Designing a minibinder against ribosomal processing cysteine protease Prp

The target is the ribosomal processing cysteine protease Prp from Thermoactinomycetaceae.

Target sequence: MIQVRVKRDGQNRVKRVLITGHADYGEYGKDIVCAAVSGISIGMVNAIEQMFGVQVHRDDDGDGKIDCFLPDQVKDPDTREKIGLLLEAMVVSLENVAEAYSSYVRISDWKS

Starting binder sequence: DDEEFLKMLIKFTKKWIEAGGDLEALIKVAEEFEKEAEKFAEENGNEPYKKVFAGFYLPMRVAIEVLEEMEQ

Every structure and every change in binding described here comes from prediction, not from measurement.

1. Q: With the starting design as the parent, what comes of changing phenylalanine 56 to isoleucine in the binder's third helix?
A: Predicted binding is much weaker, and the parent stays. The binder's Phe56 lies against target Ala36, Gly39 and Ile40, whereas isoleucine reaches only Ile40. Binder Trp16 also loses its contact with target Ile40. Alanine and glycine leave a shallow stretch on a helix surface, which a broad aromatic ring probably covers better than a short, branched side chain.

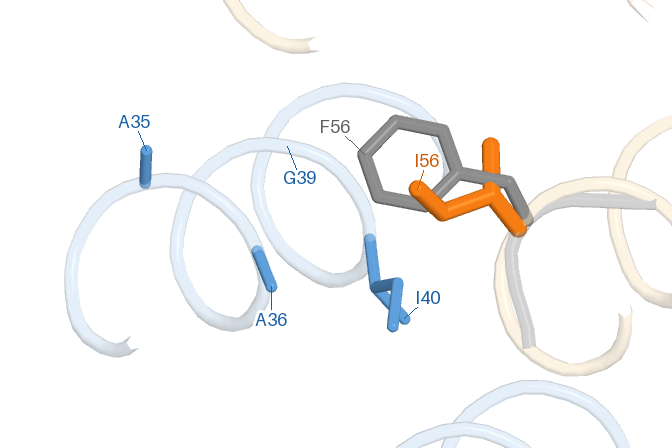
Phenylalanine 56 to isoleucine, with the old side chain in gray, the new one in orange, and target Ala35, Ala36, Gly39 and Ile40 in blue. Throughout, dashed lines are the polar contacts of just the one model drawn; the text goes by what most predictions agree on, which may be fewer bonds.

2. Q: How does the candidate with alanine 37 to serine, in the binder's second helix, compare?
A: The replacement is predicted to be advantageous, and this candidate becomes the parent. Neither alanine nor serine keeps a steady contact with the target, so the contacts do not explain the gain.

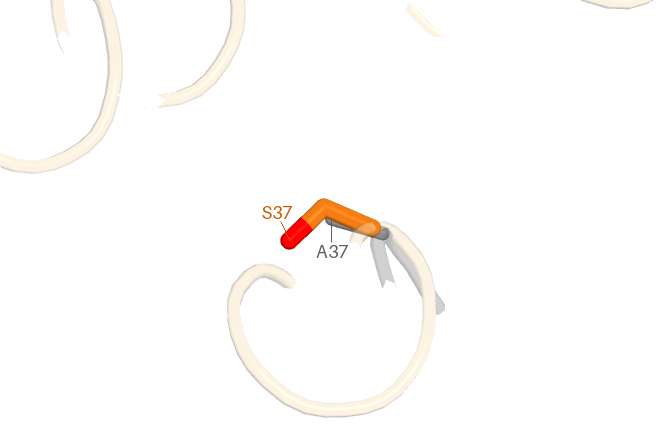
Alanine 37 to serine, with no target residue near enough to be drawn.

3. Q: Now that the binder carries Ser37, what does phenylalanine 56 to isoleucine do?
A: The modelled interface deteriorates, and the replacement is again dropped. Isoleucine keeps target Ile40 but gives up Ala36 and Gly39. Elsewhere, binder Ile17 picks up target Ile42, while binder Lys51 parts from target Asn96. The same local loss in both backgrounds supports the idea that the ring's reach matters.

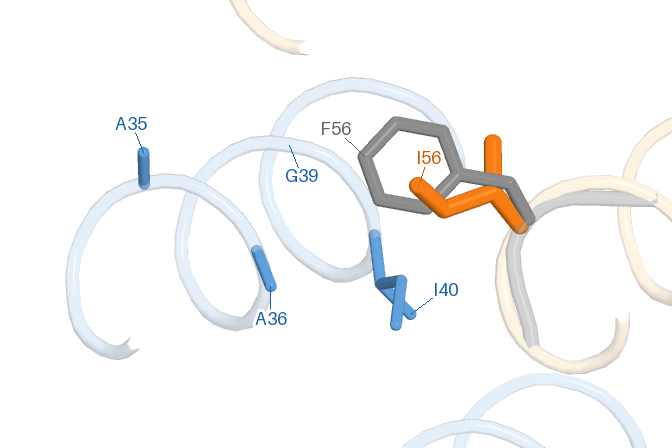
Phenylalanine 56 to isoleucine, beside target Ala35, Ala36, Gly39 and Ile40.

4. Q: What follows from proline 48 to leucine, early in the binder's third helix?
A: By the model, this candidate is far less likely to bind, and it is set aside. In the parent, Pro48 rests against Tyr101 in a target loop. With leucine, the binder cannot be placed reliably on the target, so there are no new contacts to compare. Proline often sits well against aromatic rings and near the start of a helix, and either role may matter here.

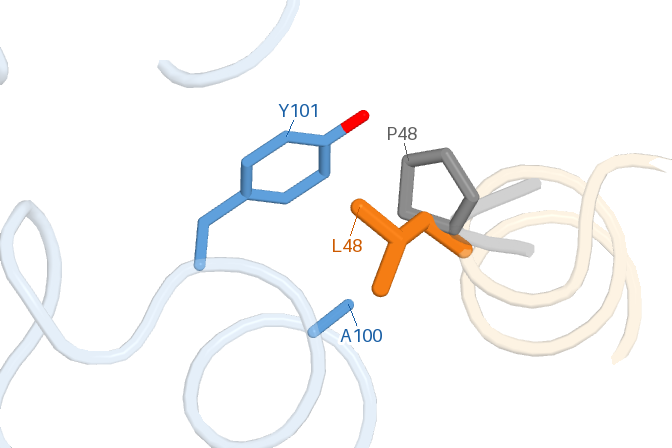
Proline 48 to leucine, shown with target Ala100 and Tyr101.

5. Q: What happens when isoleucine 17 to arginine, in the binder's first helix, is paired with leucine 67 to alanine in its third?
A: Predicted binding is weaker, so neither is kept. Binder Arg17 retains the backbone hydrogen bond to target Asn46 and adds contact with target Ile42. Binder Ala67 only grazes target Met51, against which the leucine packs. Met51 also gains binder Met70 but loses binder Val66, and binder Lys51 leaves target Asn96. Thinner nonpolar cover around Met51 is a plausible cost, but the effects of the two replacements cannot be separated.

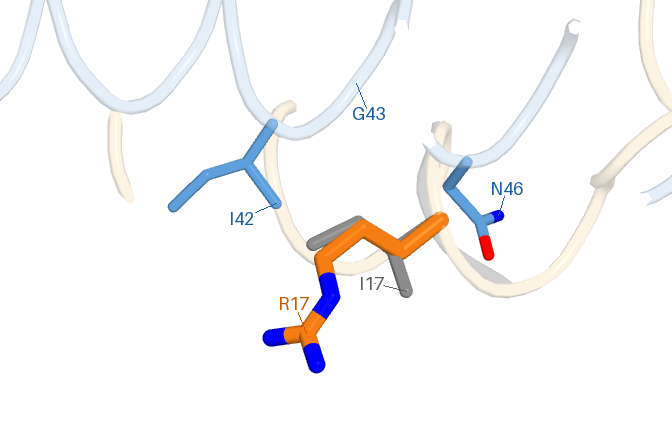
Isoleucine 17 to arginine, near target Ile42, Gly43 and Asn46.

6. Q: How does valine 66 to methionine, late in the binder's third helix, fare?
A: It is predicted to be very damaging, and the parent keeps valine. Binder Val66 meets target Met51, Lys82 and Leu86, and methionine extends this to Phe52 and Leu85. However, binder Val62 loses target Leu85, and binder Lys51 loses target Asn96. The longer side chain may crowd its neighbours and shift the helix, so touching more of the target need not mean a better fit.

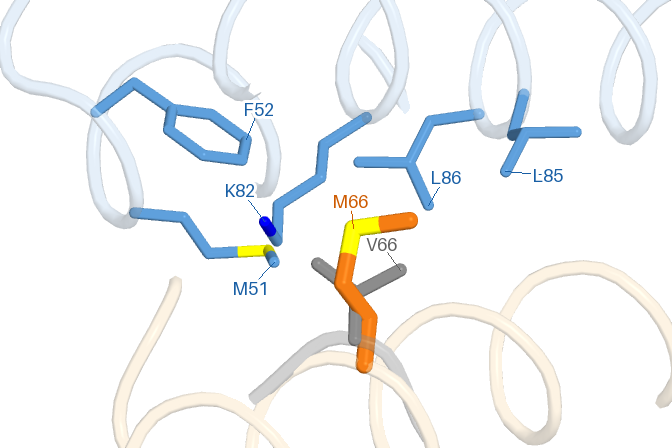
Valine 66 to methionine, among target Met51, Phe52, Lys82, Leu85 and Leu86.

7. Q: What is the effect of phenylalanine 5 to isoleucine in the binder's first helix?
A: The candidate is less likely to bind, by the model, and is not carried forward. Binder Phe5 leans on target Ile32, which isoleucine scarcely reaches, and binder Phe56 loses touch with target Ala36. Since both side chains are hydrophobic, the difference probably lies in size and shape.

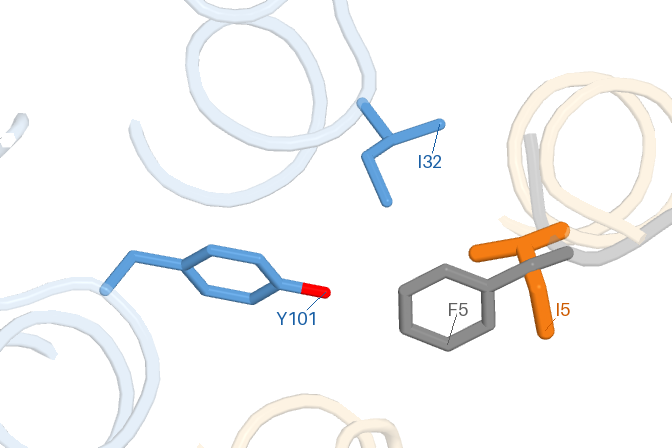
Phenylalanine 5 to isoleucine, with target Ile32 and Tyr101.

8. Q: What does glycine 55 to tyrosine do within the binder's third helix?
A: Predicted binding is far weaker, and glycine stays. The backbone of binder Gly55 forms a hydrogen bond to target Ser93, while the tyrosine candidate has no dependable modelled placement on the target. Glycine lets helices approach closely, so a likely explanation is that this spot has no room for a large ring.

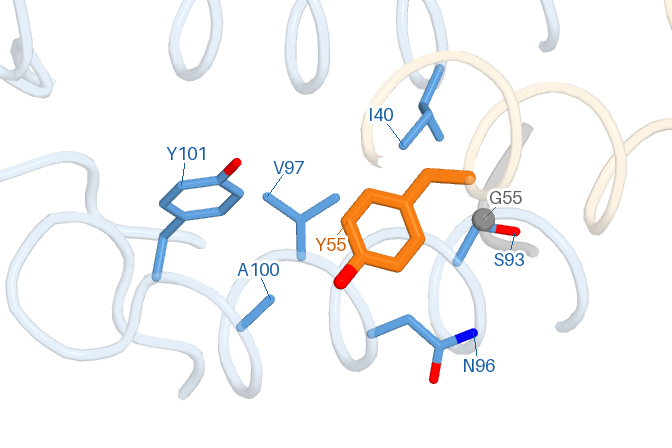
Glycine 55 to tyrosine, shown with target Ile40, Ser93, Asn96, Val97, Ala100 and Tyr101.

9. Q: One turn farther along that binder helix, what comes of proline 59 to alanine?
A: The modelled interface improves, making this candidate the parent. Binder Pro59 sits against target Met44 and Ser93, whereas Ala59 makes a backbone hydrogen bond to Ser93. Binder Lys51 gains a backbone hydrogen bond to target Asn96, and binder Val52 reaches target Val97, although binder Val62 and Val66 lose target Leu86 and Met51, respectively. Proline lacks a backbone amide hydrogen and tends to bend a helix, so alanine may help by presenting a more regular backbone to the target.

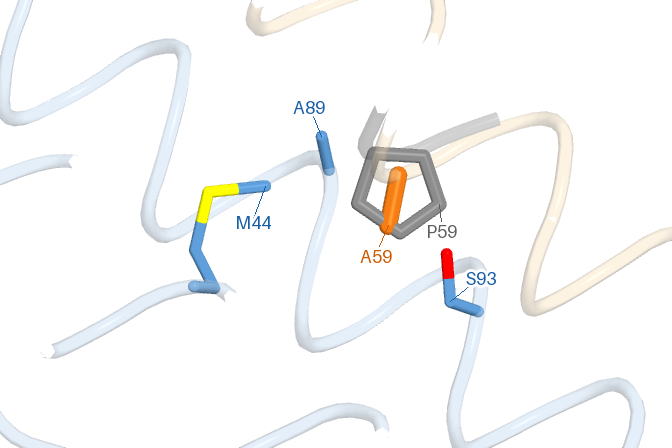
Proline 59 to alanine, facing target Met44, Ala89 and Ser93.

10. Q: How do alanine 54 to arginine and alanine 63 to isoleucine fare together in the binder's third helix?
A: Predicted binding is stronger, and both pass into the parent. Binder Ala54 only brushes target Asn96, but arginine lies against it and forms a hydrogen bond. Binder Ala63 hardly reaches target Met51 and Leu86, but isoleucine nestles among Met44, Ala47, Met51 and Leu86. Binder Pro48, Val52 and Val66 gain target Ala100, Ala36 and Met51, respectively, while binder Trp16 loses target Met44 and binder Lys51 loses its hold on Asn96. Each new side chain seems to match its surroundings, one polar and one hydrophobic, but neither can be credited alone.

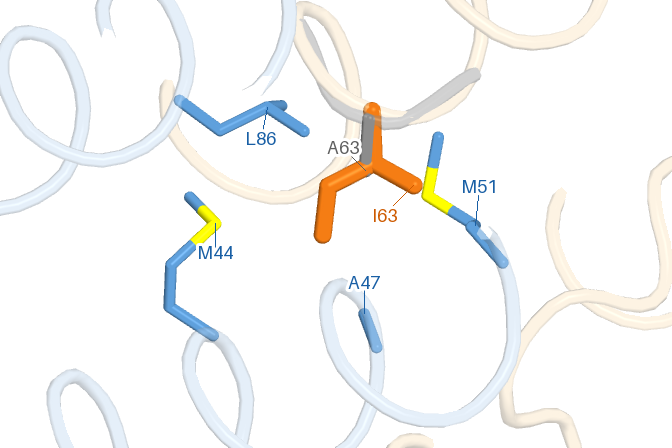
Alanine 63 to isoleucine, among target Met44, Ala47, Met51 and Leu86.

11. Q: What results from leucine 9 to isoleucine in the binder's first helix?
A: The replacement is predicted to be tolerated, with about the same binding, and the parent is retained. Binder Leu9 touches target Ala35 and Ala36, while isoleucine touches only Ala35. Binder Trp16 regains target Met44, which may offset that loss.

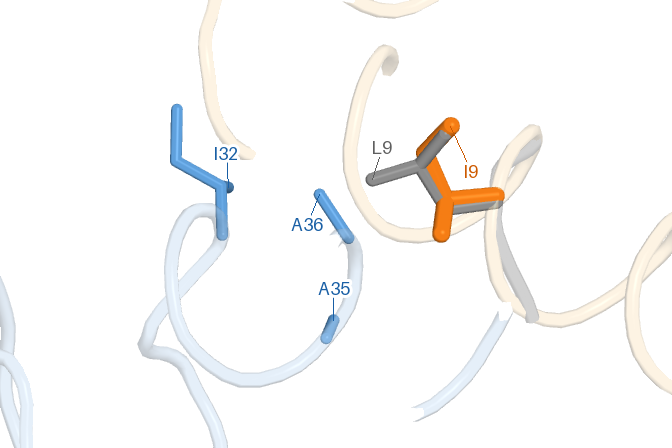
Leucine 9 to isoleucine, next to target Ile32, Ala35 and Ala36.

12. Q: What happens with isoleucine 63 to lysine in the binder's third helix?
A: The modelled interface deteriorates sharply, so isoleucine remains. The binder adopts a different placement, in which Lys63 forms a salt bridge with target Glu99, away from target Met44, Ala47, Met51 and Leu86. Burying a charge among those nonpolar residues would be costly, which probably explains the move. The new salt bridge evidently does not make up for the lost fit.

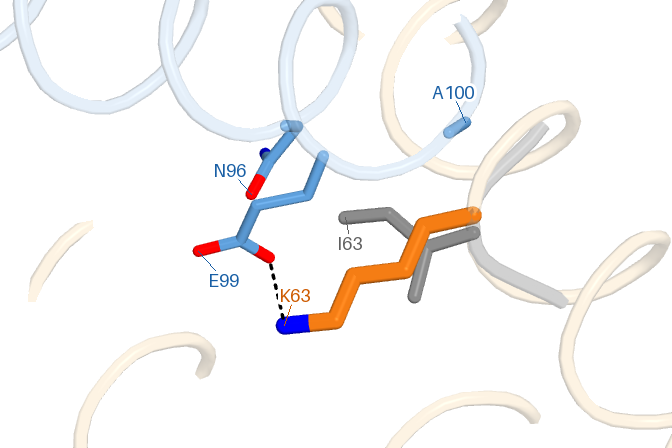
Isoleucine 63 to lysine, with the old binder laid onto the new pose near target Asn96, Glu99 and Ala100.

13. Q: How does the binder respond to proline 48 to lysine together with phenylalanine 56 to methionine?
A: It is much less likely to bind, by the model, and both replacements are dropped. Binder Lys48 keeps target Tyr101 but loses Ala100. Binder Met56, like isoleucine there earlier, keeps target Ile40 but misses Ala36 and Gly39. Binder Val52 also leaves target Ala36, and binder Arg54 no longer lies against target Asn96. The result fits a need for the ring at position 56, although either replacement could contribute.

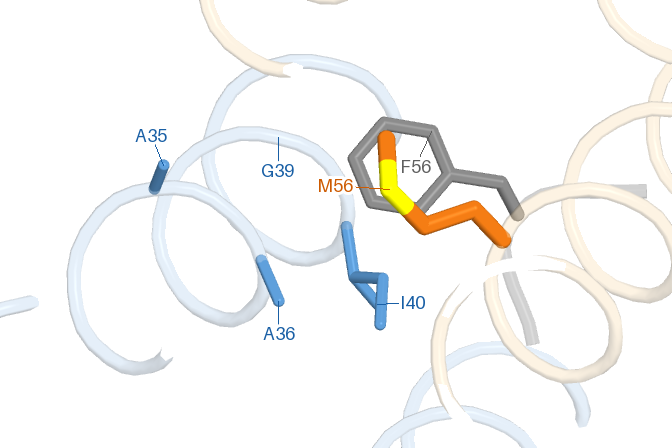
Phenylalanine 56 to methionine, beside target Ala35, Ala36, Gly39 and Ile40.

14. Q: What if the binder's proline 48 to lysine comes with phenylalanine 5 to methionine?
A: The pair is predicted to be strongly damaging, and the parent is unchanged. Binder Met5 makes only glancing contact with target Ile32, while binder Lys48 keeps both target Ala100 and Tyr101. Binder Trp16 and Val52 lose target Ile40 and Ala36, respectively, and the backbone hydrogen bond from binder Ile17 to target Asn46 disappears. These scattered losses suggest a change in how the binder sits, which cannot be assigned to one replacement.

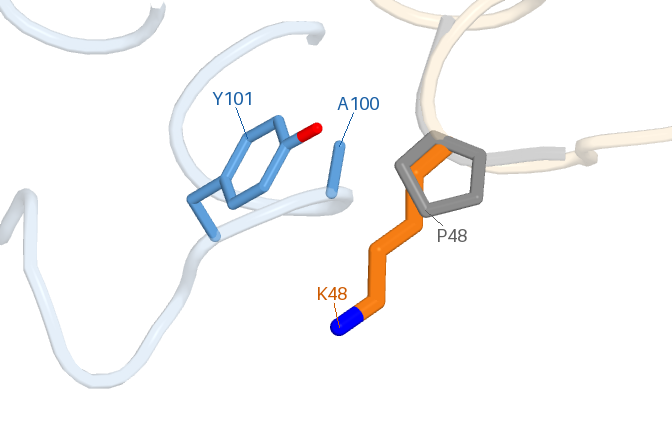
Proline 48 to lysine, shown with target Ala100 and Tyr101.

15. Q: What do leucine 6 to glutamate and tryptophan 16 to arginine do together in the binder's first helix?
A: Predicted binding is weaker, and neither is adopted. Binder Glu6 touches target Lys30 and Ile32 just as leucine does, with no salt bridge appearing. Binder Arg16 meets target Ala47 in place of the tryptophan's partners, Ile40 and Gly43. Binder Ile17 trades its backbone hydrogen bond to target Asn46 for packing contact. Losing a flat ring over target Gly43 may be the cost, but the added charge at binder position 6 could also matter.

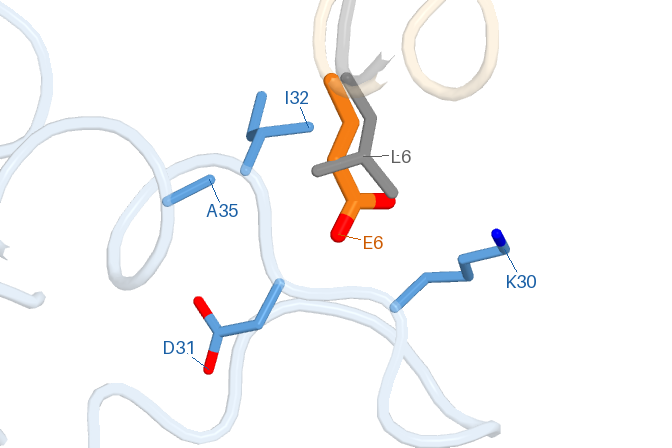
Leucine 6 to glutamate, near target Lys30, Asp31, Ile32 and Ala35.

16. Q: How does isoleucine 17 to leucine, in the binder's first helix, compare?
A: Predicted binding is essentially unchanged, and the parent stays. Leucine preserves the backbone hydrogen bond to target Asn46 and adds packing against target Ile42 and Asn46. That extra contact brings no clear benefit in the model.

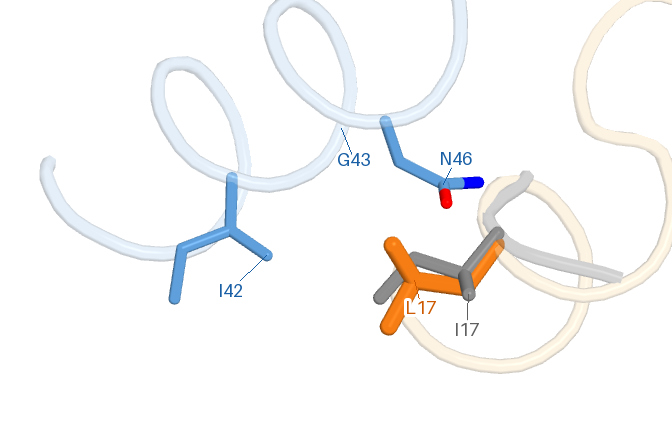
Isoleucine 17 to leucine, near target Ile42, Gly43 and Asn46.

The best design overall is candidate 10, whose predicted binding is much stronger than that of the starting design and whose interface is modelled with confidence. It carries alanine 37 to serine, alanine 54 to arginine, proline 59 to alanine and alanine 63 to isoleucine.

Final binder sequence: DDEEFLKMLIKFTKKWIEAGGDLEALIKVAEEFEKESEKFAEENGNEPYKKVFRGFYLAMRVIIEVLEEMEQ

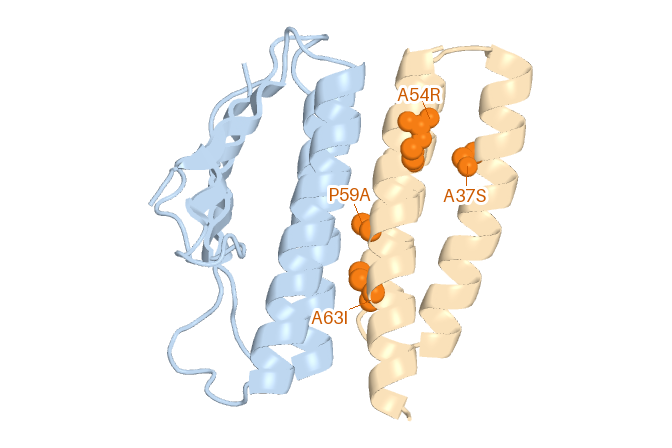
The whole final complex, with the target in pale blue, the binder in pale orange and the side chains that differ from the start as orange spheres.

Against this target, the predictions favor a largely nonpolar face built from the binder's first and third helices. They favor aromatic rings at binder position 56, over target Ala36, Gly39 and Ile40, and at binder position 5, against target Ile32. Binder Trp16, over target Ile40 and Gly43, may serve similarly, although it is changed only as part of a pair. Binder positions 9 and 17 accept either leucine or isoleucine.

Along the binder's third helix, the predictions favor Pro48 beside target Tyr101, and small residues, Gly55 and Ala59, where the backbone bonds to target Ser93. They also favor, as a pair, a hydrogen-bonding Arg54 at target Asn96 and a hydrophobic Ile63 in the patch around target Met44 and Leu86. A compact Val66 suits the far end of the helix, and binder Ser37 helps for reasons the contacts do not show.

The changes to avoid, by the model, are a large ring at binder position 55, a lysine at 63, a longer side chain such as methionine at 66, and the loss of Pro48 or of the rings at 5 and 56. Proline's value depends on its place: the predictions favor it early in the third helix, but prefer alanine in the middle.